The binder, a nanobody, covered a surface of a HIT domain-containing protein from Bacteria candidate phyla, centred on a short helix bearing both charged and nonpolar side chains and extending onto neighbouring strands, loops and a helix near the N-terminus. All structures were computer models, and the effects on binding were predicted from them rather than measured.

Target sequence: MGNARFDDQKAVMQKILESGDCPFCPENLAKYHHGKVLREGNSWILTFNQWPREHAKYHLLLILKEHAVSLAELSQEASNEFFDHMRWAERRFMVRGGLLFMRFGETEYSGASVNHLHAQFIVPDKEAPNFEPVRFKVG

Starting nanobody sequence: QVQLQESGGGLVQAGGSLRLSCAASGSIFSDSPVGWYRQAPGKQREFVAISNDSMTLYAGSVKGRFTISRDNAKNTVYLQMNSLEPEDTAVYYCNVFRNFRDYWGQGTQVTVSA

The predicted pose of the binder on its target:
Amino acid sequence: MGNARFDDQKAVMQKILESGDCPFCPENLAKYHHGKVLREGNSWILTFNQWPREHAKYHLLLILKEHAVSLAELSQEASNEFFDHMRWAERRFMVRGGLLFMRFGETEYSGASVNHLHAQFIVPDKEAPNFEPVRFKVG
Amino acid sequence: QVQLQESGGGLVQAGGSLRLSCAASGSIFSDSPVGWYRQAPGKQREFVAISNDSMTLYAGSVKGRFTISRDNAKNTVYLQMNSLEPEDTAVYYCNVFRNFRDYWGQGTQVTVSA
Repeated sequence: MGNARFDDQKAVMQKILESGDCPFCPENLAKYHHGKVLREGNSWILTFNQWPREHAKYHLLLILKEHAVSLAELSQEASNEFFDHMRWAERRFMVRGGLLFMRFGETEYSGASVNHLHAQFIVPDKEAPNFEPVRFKVG
Repeated sequence: QVQLQESGGGLVQAGGSLRLSCAASGSIFSDSPVGWYRQAPGKQREFVAISNDSMTLYAGSVKGRFTISRDNAKNTVYLQMNSLEPEDTAVYYCNVFRNFRDYWGQGTQVTVSA
């Protein structure tokens, strides 16, 4: 039942993307995204990634609550809140180290699958059997 | 079948407040996204607010002025509307999303006079 729901949500998100709509925009996010929400602020929602990368101990998403694609669109308040959530995650999960990144701008350049600002917070599972580094591309 | 009934609309002066209610026939709110939409004359229905168990989201034009809430025991969702502007004049519709389908109420008219 849970796997079937997870697969259905992935298919729905893909259909939204194919229609040219934004799956992270407010109406669609609340209806279709079912990752566990860890924190909600005025500008951002912090949630677990429903499709975590292999070899990640934690893979979190920080999703902007309004549609934006460039860094210039972020207000000072949104920028401050961003790091409030990231510091919270570092403490809450007792993180020894990780990767924080956000793809921005035109998706042809950034490689983002969703054209809506969201950051990824990733902690490697160094104790896992057969661990391999988690890799990301730009471009 | 889900039936939704909005109430609480009316005429109010700019800067005023109204609270809309939406009652449902049946127990659907505990695990379903619930929301509010509005439609001004000659325009398409537009998103206003939505809530599920984990998050609450608003259209940019109403953020900071409107608050969605719900009372699962009463099977009722609310929209508190503050600092109303003439541009908020519309028929407001309650929405429940369940099994990939939208369910709508009949609407309640909100009119904001200058």

Residues are numbered sequentially along each chain, not by an antibody scheme. All mutations were in the binder, and each candidate was made from the best design so far.

The first candidate, L57→F/F97→L, was predicted to impair binding severely. In CDR2, L57 had rested against target P26, L29 and K65, while F97 in CDR3 lay against target K31 and Y32. The candidate could not be placed reliably, so its contacts were unknown, and the starting design was kept.

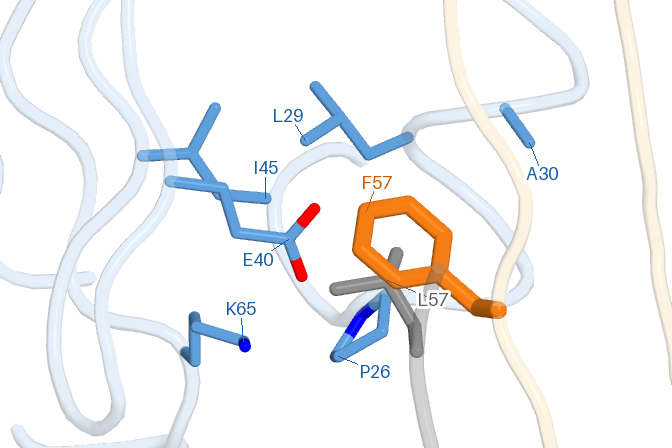
L57→F is shown near target P26, L29 and K65, with the old side chain gray, the new one orange and target residues blue. Only one of the repeated predictions is pictured each time, with dashes for its possible hydrogen bonds; the discussion ignores those that don't recur across predictions.

With P33→E/T56→K/L57→M, predicted binding was greatly reduced. P33 in CDR1 had touched target K31, and the T56 backbone had hydrogen-bonded to target E40 and K65. Although the new charges looked complementary to K31 and E40, no dependable binding mode emerged.

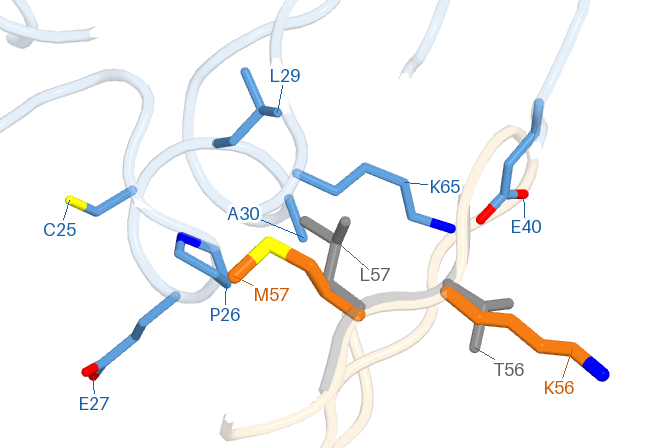
L57→M and T56→K are shown with target P26, L29, E40 and K65.

N52→L/F97→T/F100→M was predicted to be strongly deleterious. It removed an amide at a position hydrogen-bonded to the backbone of target A30, along with the aromatic rings beside target Y32. Losing that aromatic cover may have mattered, but the model was too uncertain to tell.

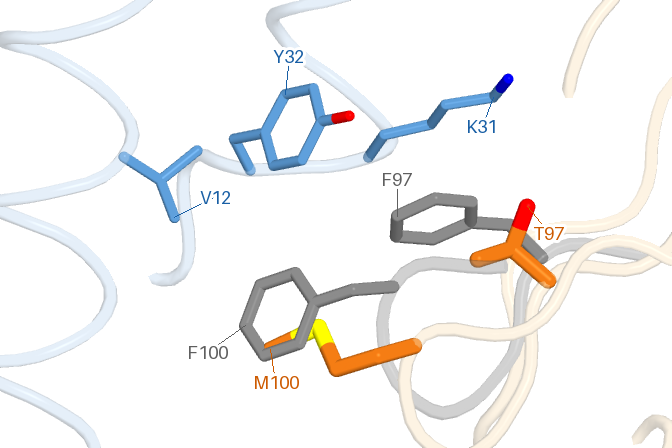
F100→M and F97→T are shown with target V12, K31 and Y32.

M55→K/L57→W was predicted to impair binding greatly. M55 had contacted nonpolar target L29, A30 and I45, with L57 sharing L29. A charge and a bulky ring plausibly suited this patch poorly, though no reliable complex was available to confirm it.

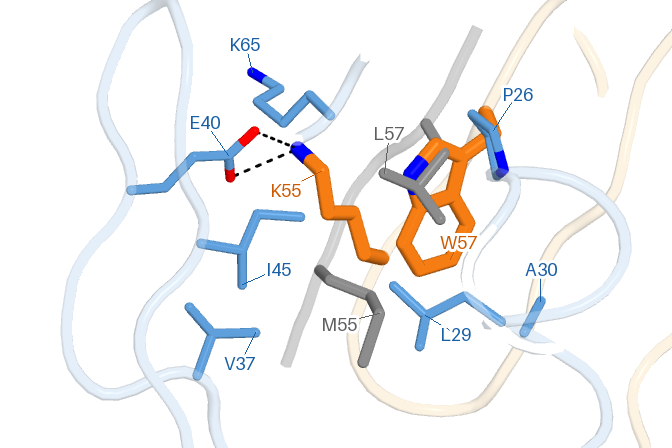
L57→W and M55→K are shown with target P26, L29, A30 and I45.

Predicted binding was sharply reduced by P33→K/F97→Y. Both original residues had touched target K31, which a new lysine might repel. With the candidate's placement unresolved, that effect could not be separated from the added tyrosine hydroxyl.

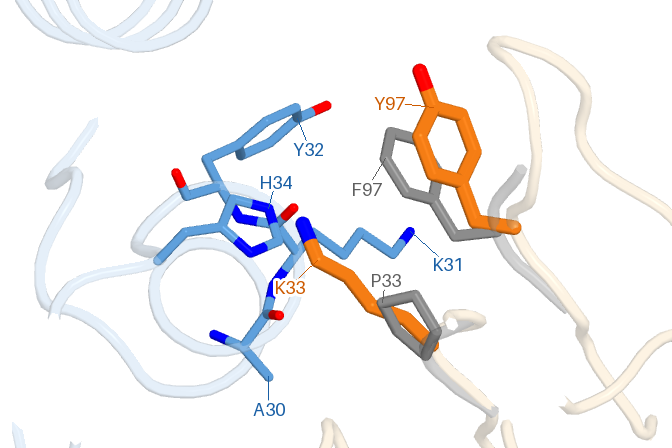
F97→Y and P33→K are shown with target A30, K31 and Y32.

N52→T/T56→R/Y58→W was predicted to improve binding and became the best design so far. R56 kept the backbone hydrogen bonds to target E40 and K65 and added a salt bridge to E40. T52 rested against target A30 in place of the earlier hydrogen bond, and W58, like the tyrosine, only grazed the target. Elsewhere, binder M55 lost contact with target A30, and binder K63 lost its hydrogen bond to the backbone of target N42. The new charge pair was a plausible source of the gain, but no mutation was tested alone.

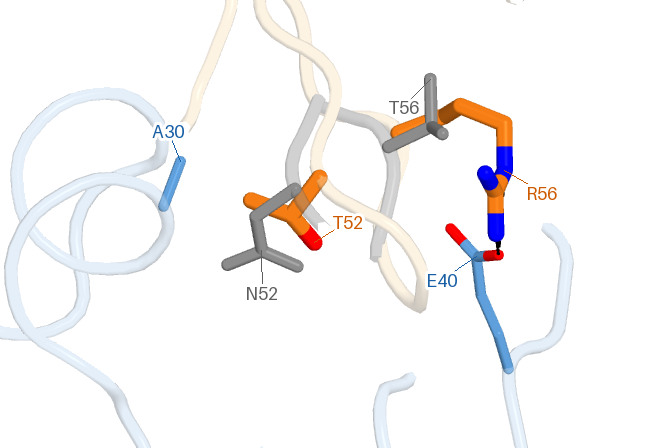
T56→R and N52→T are shown with target E40 and A30.

On this new background, S54→V/M55→G was predicted to be highly deleterious. S54 had touched target V37, and M55 had spanned target L29, V37 and I45. Glycine has no side chain to cover that hydrophobic patch, a possible reason why no convincing complex formed in the model.

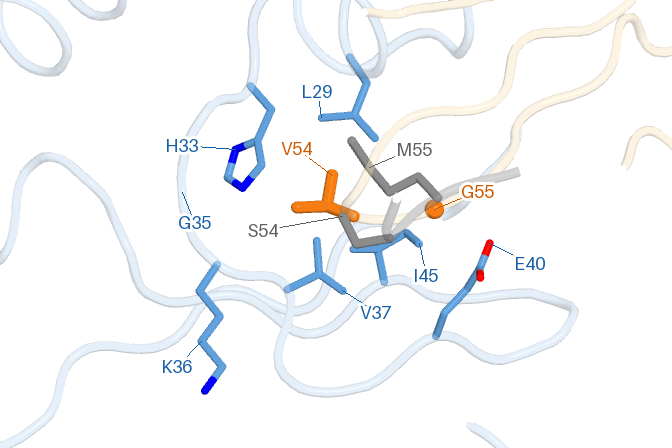
M55→G and S54→V are shown with target L29, V37 and I45.

For N95→Q/F97→L/F100→L, predicted binding was reduced. Q95 remained marginal to target K31, L97 kept contact with target K31 and Y32, and binder P33 regained contact with K31. L100 still met target Y32 but exchanged target V12 for A4 and D8. The leucines thus preserved much of the footprint, suggesting that flat aromatic rings fitted it more closely.

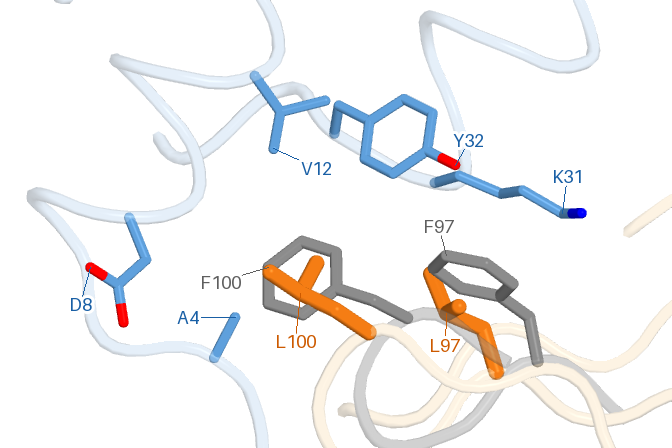
F100→L and F97→L are shown with target A4, D8, V12, K31 and Y32.

P33→K/S54→R/N95→E was predicted to impair binding severely. The original residues had touched target A30, touched V37 and brushed K31, respectively. All gave way to longer, charged side chains, but the uncertain model did not reveal which was poorly tolerated.

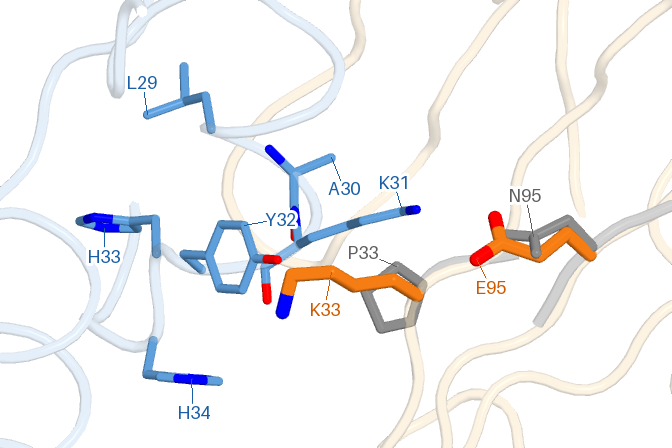
P33→K and N95→E are shown with target A30, K31 and Y32.

S54→R/L57→V/F97→R greatly reduced predicted binding. L57 had been surrounded by target P26, L29, A30 and K65, which the shorter valine might not reach, and arginine at 97 would bring positive charge toward target K31. Both explanations remained tentative without a trustworthy structure.

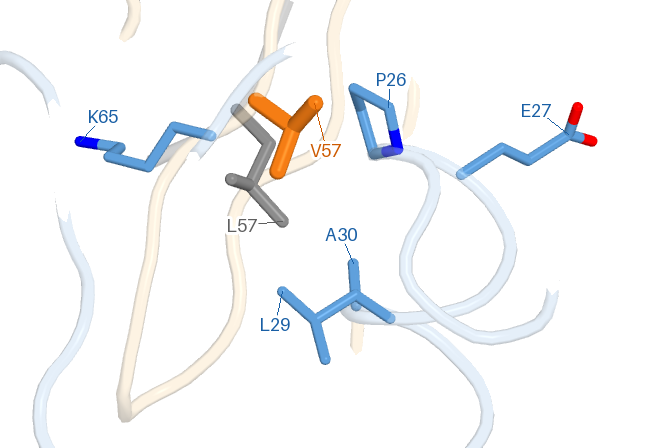
L57→V is shown with target P26, L29, A30 and K65.

The candidate P33→G/N95→D/F97→L was predicted to be strongly deleterious. P33 had touched target A30, and N95 and F97 had lain near target K31. This candidate could not be positioned reliably, whereas N95→Q/F97→L/F100→L could, hinting that the flexible glycine or the acidic aspartate contributed to the loss.

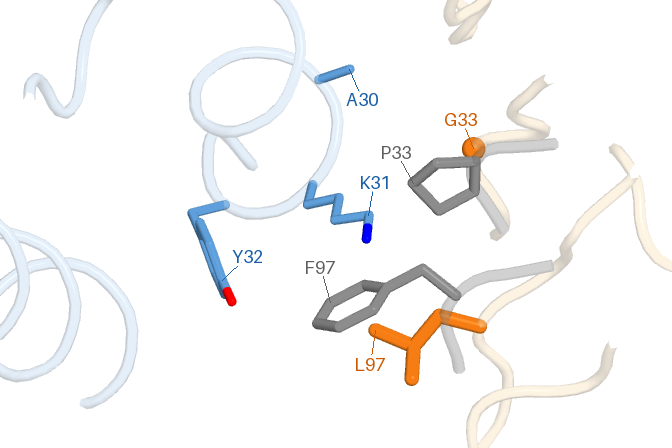
F97→L and P33→G are shown with target A30, K31 and Y32.

With M55→Y/W58→I/F97→K, predicted binding was much reduced. A rigid ring replaced the adaptable methionine over target L29, V37 and I45, and a lysine replaced the ring beside target K31. Crowding or charge repulsion was possible, although the new contacts could not be established.

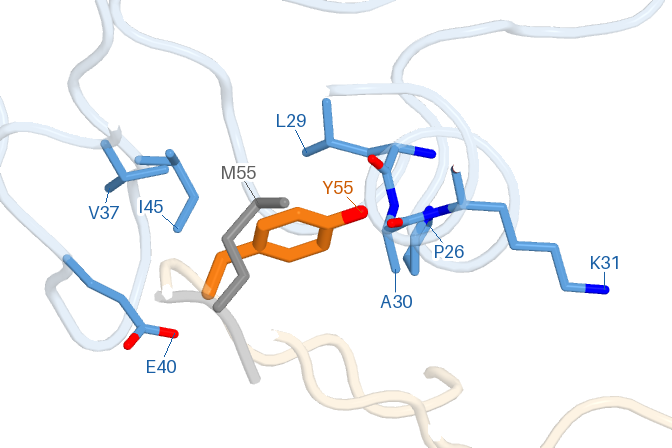
M55→Y is shown with target L29, V37 and I45.

L57→I/D102→F was predicted to impair binding greatly. It eliminated the salt bridge from D102 in CDR3 to target K31 and moved the branch point of the side chain facing target P26 and L29. The binding mode was uncertain, but depriving K31 of a polar partner may have been costly.

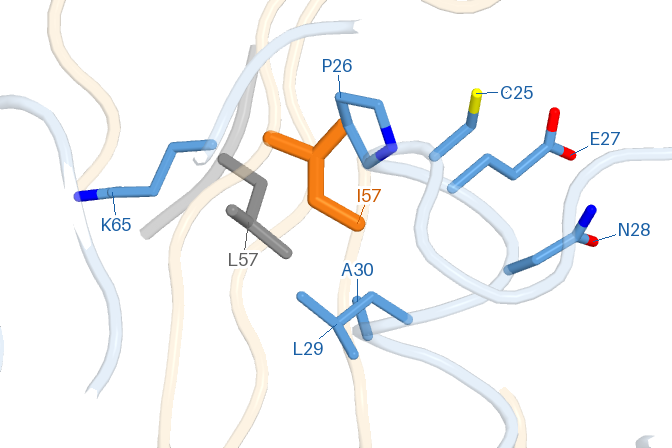
L57→I is shown with target P26, L29, A30 and K65.

L57→K/F100→W was predicted to be severely deleterious. Lysine would place a charge in the largely nonpolar site of L57, next to target K65, and tryptophan might be too large against target V12 and Y32. No settled complex distinguished these possibilities.

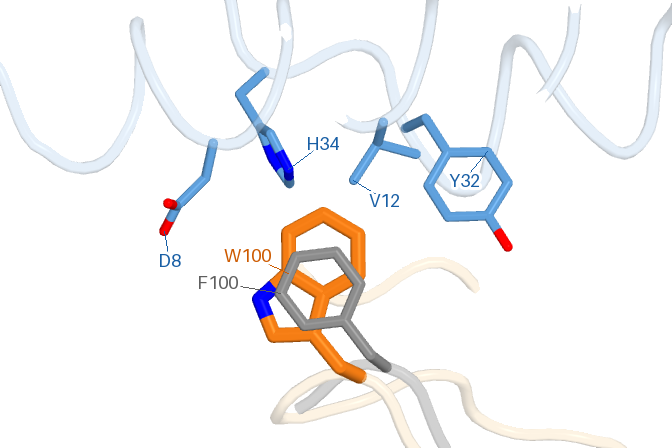
F100→W is shown with target D8, V12 and Y32.

Predicted binding was sharply reduced with T52→I/F97→H. The side chain against target A30 became larger and lost its hydroxyl, while the ring against target K31 and Y32 became smaller and more polar. The model gave no dependable contacts to explain the result.

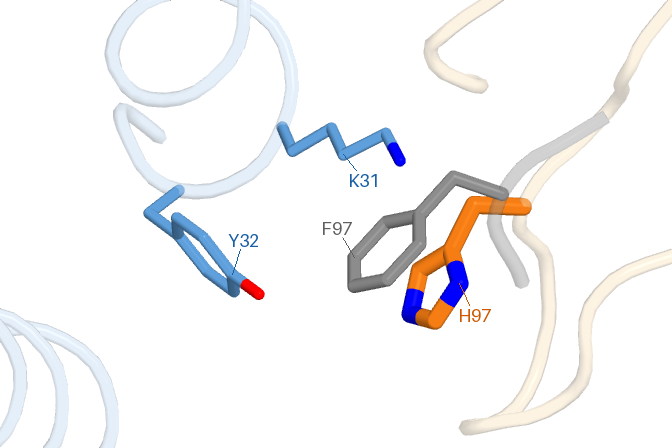
F97→H is shown with target K31 and Y32.

S54→F/R56→K/F100→S was predicted to impair binding strongly. F54 still touched target V37, but K56 kept only the backbone hydrogen bond to target E40, losing the salt bridge and the bond to target K65. S100 made no lasting contact where phenylalanine had covered target V12 and Y32. Losses in both CDR2 and CDR3 probably contributed.

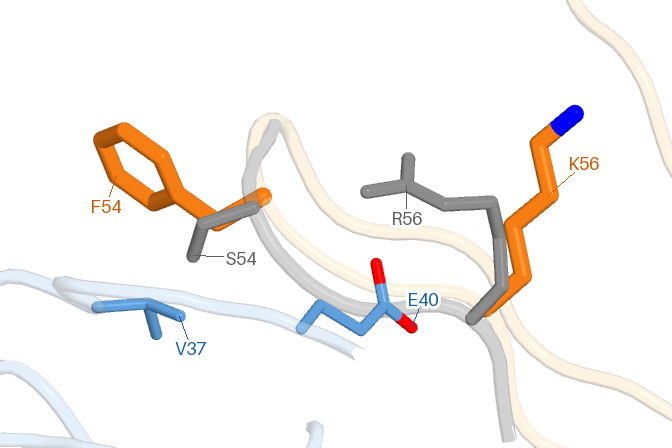
R56→K and S54→F are shown with target E40 and V37.

S54→Q/D102→N was predicted to be beneficial and was carried forward. Where serine had only touched target V37, the longer glutamine hydrogen-bonded to the backbone of target G35 and V37 and lay along K36 and V37. An amide can both donate and accept hydrogen bonds, which suits exposed loop backbone. N102 replaced the salt bridge to target K31 with a hydrogen bond, suggesting that a neutral polar partner sufficed, though the two mutations were not separated.

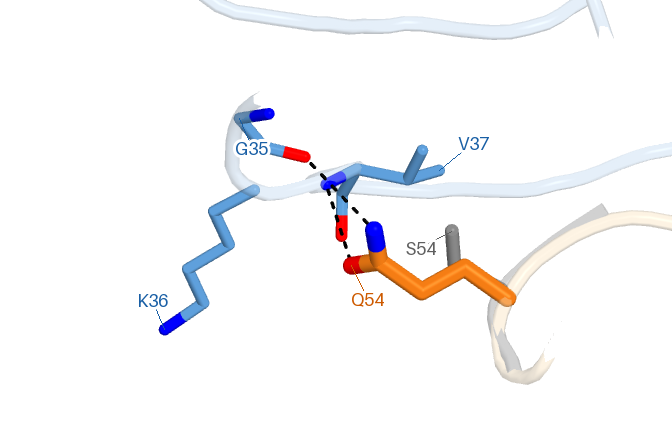
S54→Q is shown with target G35, K36 and V37.

Adding D31→G/V34→A/F100→Y improved predicted binding further. Y100 retained the contacts with target V12 and Y32 and also reached target D8, while binder N95 gained a hydrogen bond to target K31. Tyrosine may have suited this site by keeping the ring and offering a polar tip near the aspartate. Binder positions 31 and 34 in CDR1 had no persistent target contact before or after, but could have acted indirectly.

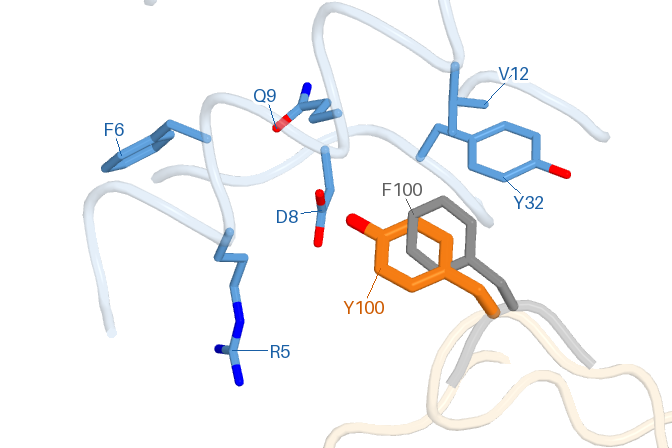
F100→Y is shown with target D8, V12 and Y32.

This candidate was the best overall, with a confidently modelled interface and predicted binding greatly improved over the start. It carried D31→G/V34→A/N52→T/S54→Q/T56→R/Y58→W/F100→Y/D102→N.

Final nanobody sequence: QVQLQESGGGLVQAGGSLRLSCAASGSIFSGSPAGWYRQAPGKQREFVAISTDQMRLWAGSVKGRFTISRDNAKNTVYLQMNSLEPEDTAVYYCNVFRNYRNYWGQGTQVTVSA

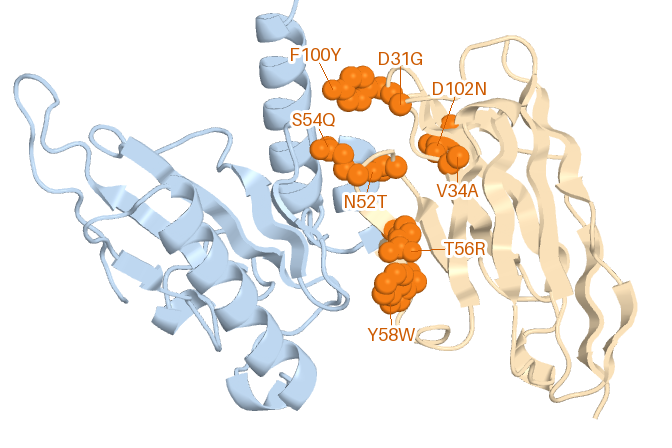
The final complex is shown with the target pale blue, the binder pale orange and side chains that differ from the start as orange spheres.

Taken together, the predictions favored nonpolar cover over target P26, L29, A30, V37 and I45, supplied by binder M55 and L57 alongside F47, I50 and T52. They also favored aromatic residues against target Y32, with phenylalanine at binder position 97 and tyrosine or phenylalanine at 100. Target K31 was served by polar partners, namely binder Y37, N95 and N102, with Y37 also bonding to target E27. Around this core, the favored design used glutamine at 54 to reach the target's loop backbone and K63 to pair with target E66. Arginine at 56 bonded through its backbone to target E40 and K65, although its salt bridge was not evident in the final model.

The predictions disfavored every candidate that replaced M55, L57 or F97, removed the ring at 100, or put a nonpolar residue at 102, as well as those that introduced positive charge near target K31. Because mutations always came in groups, these preferences describe combinations more securely than any single substitution.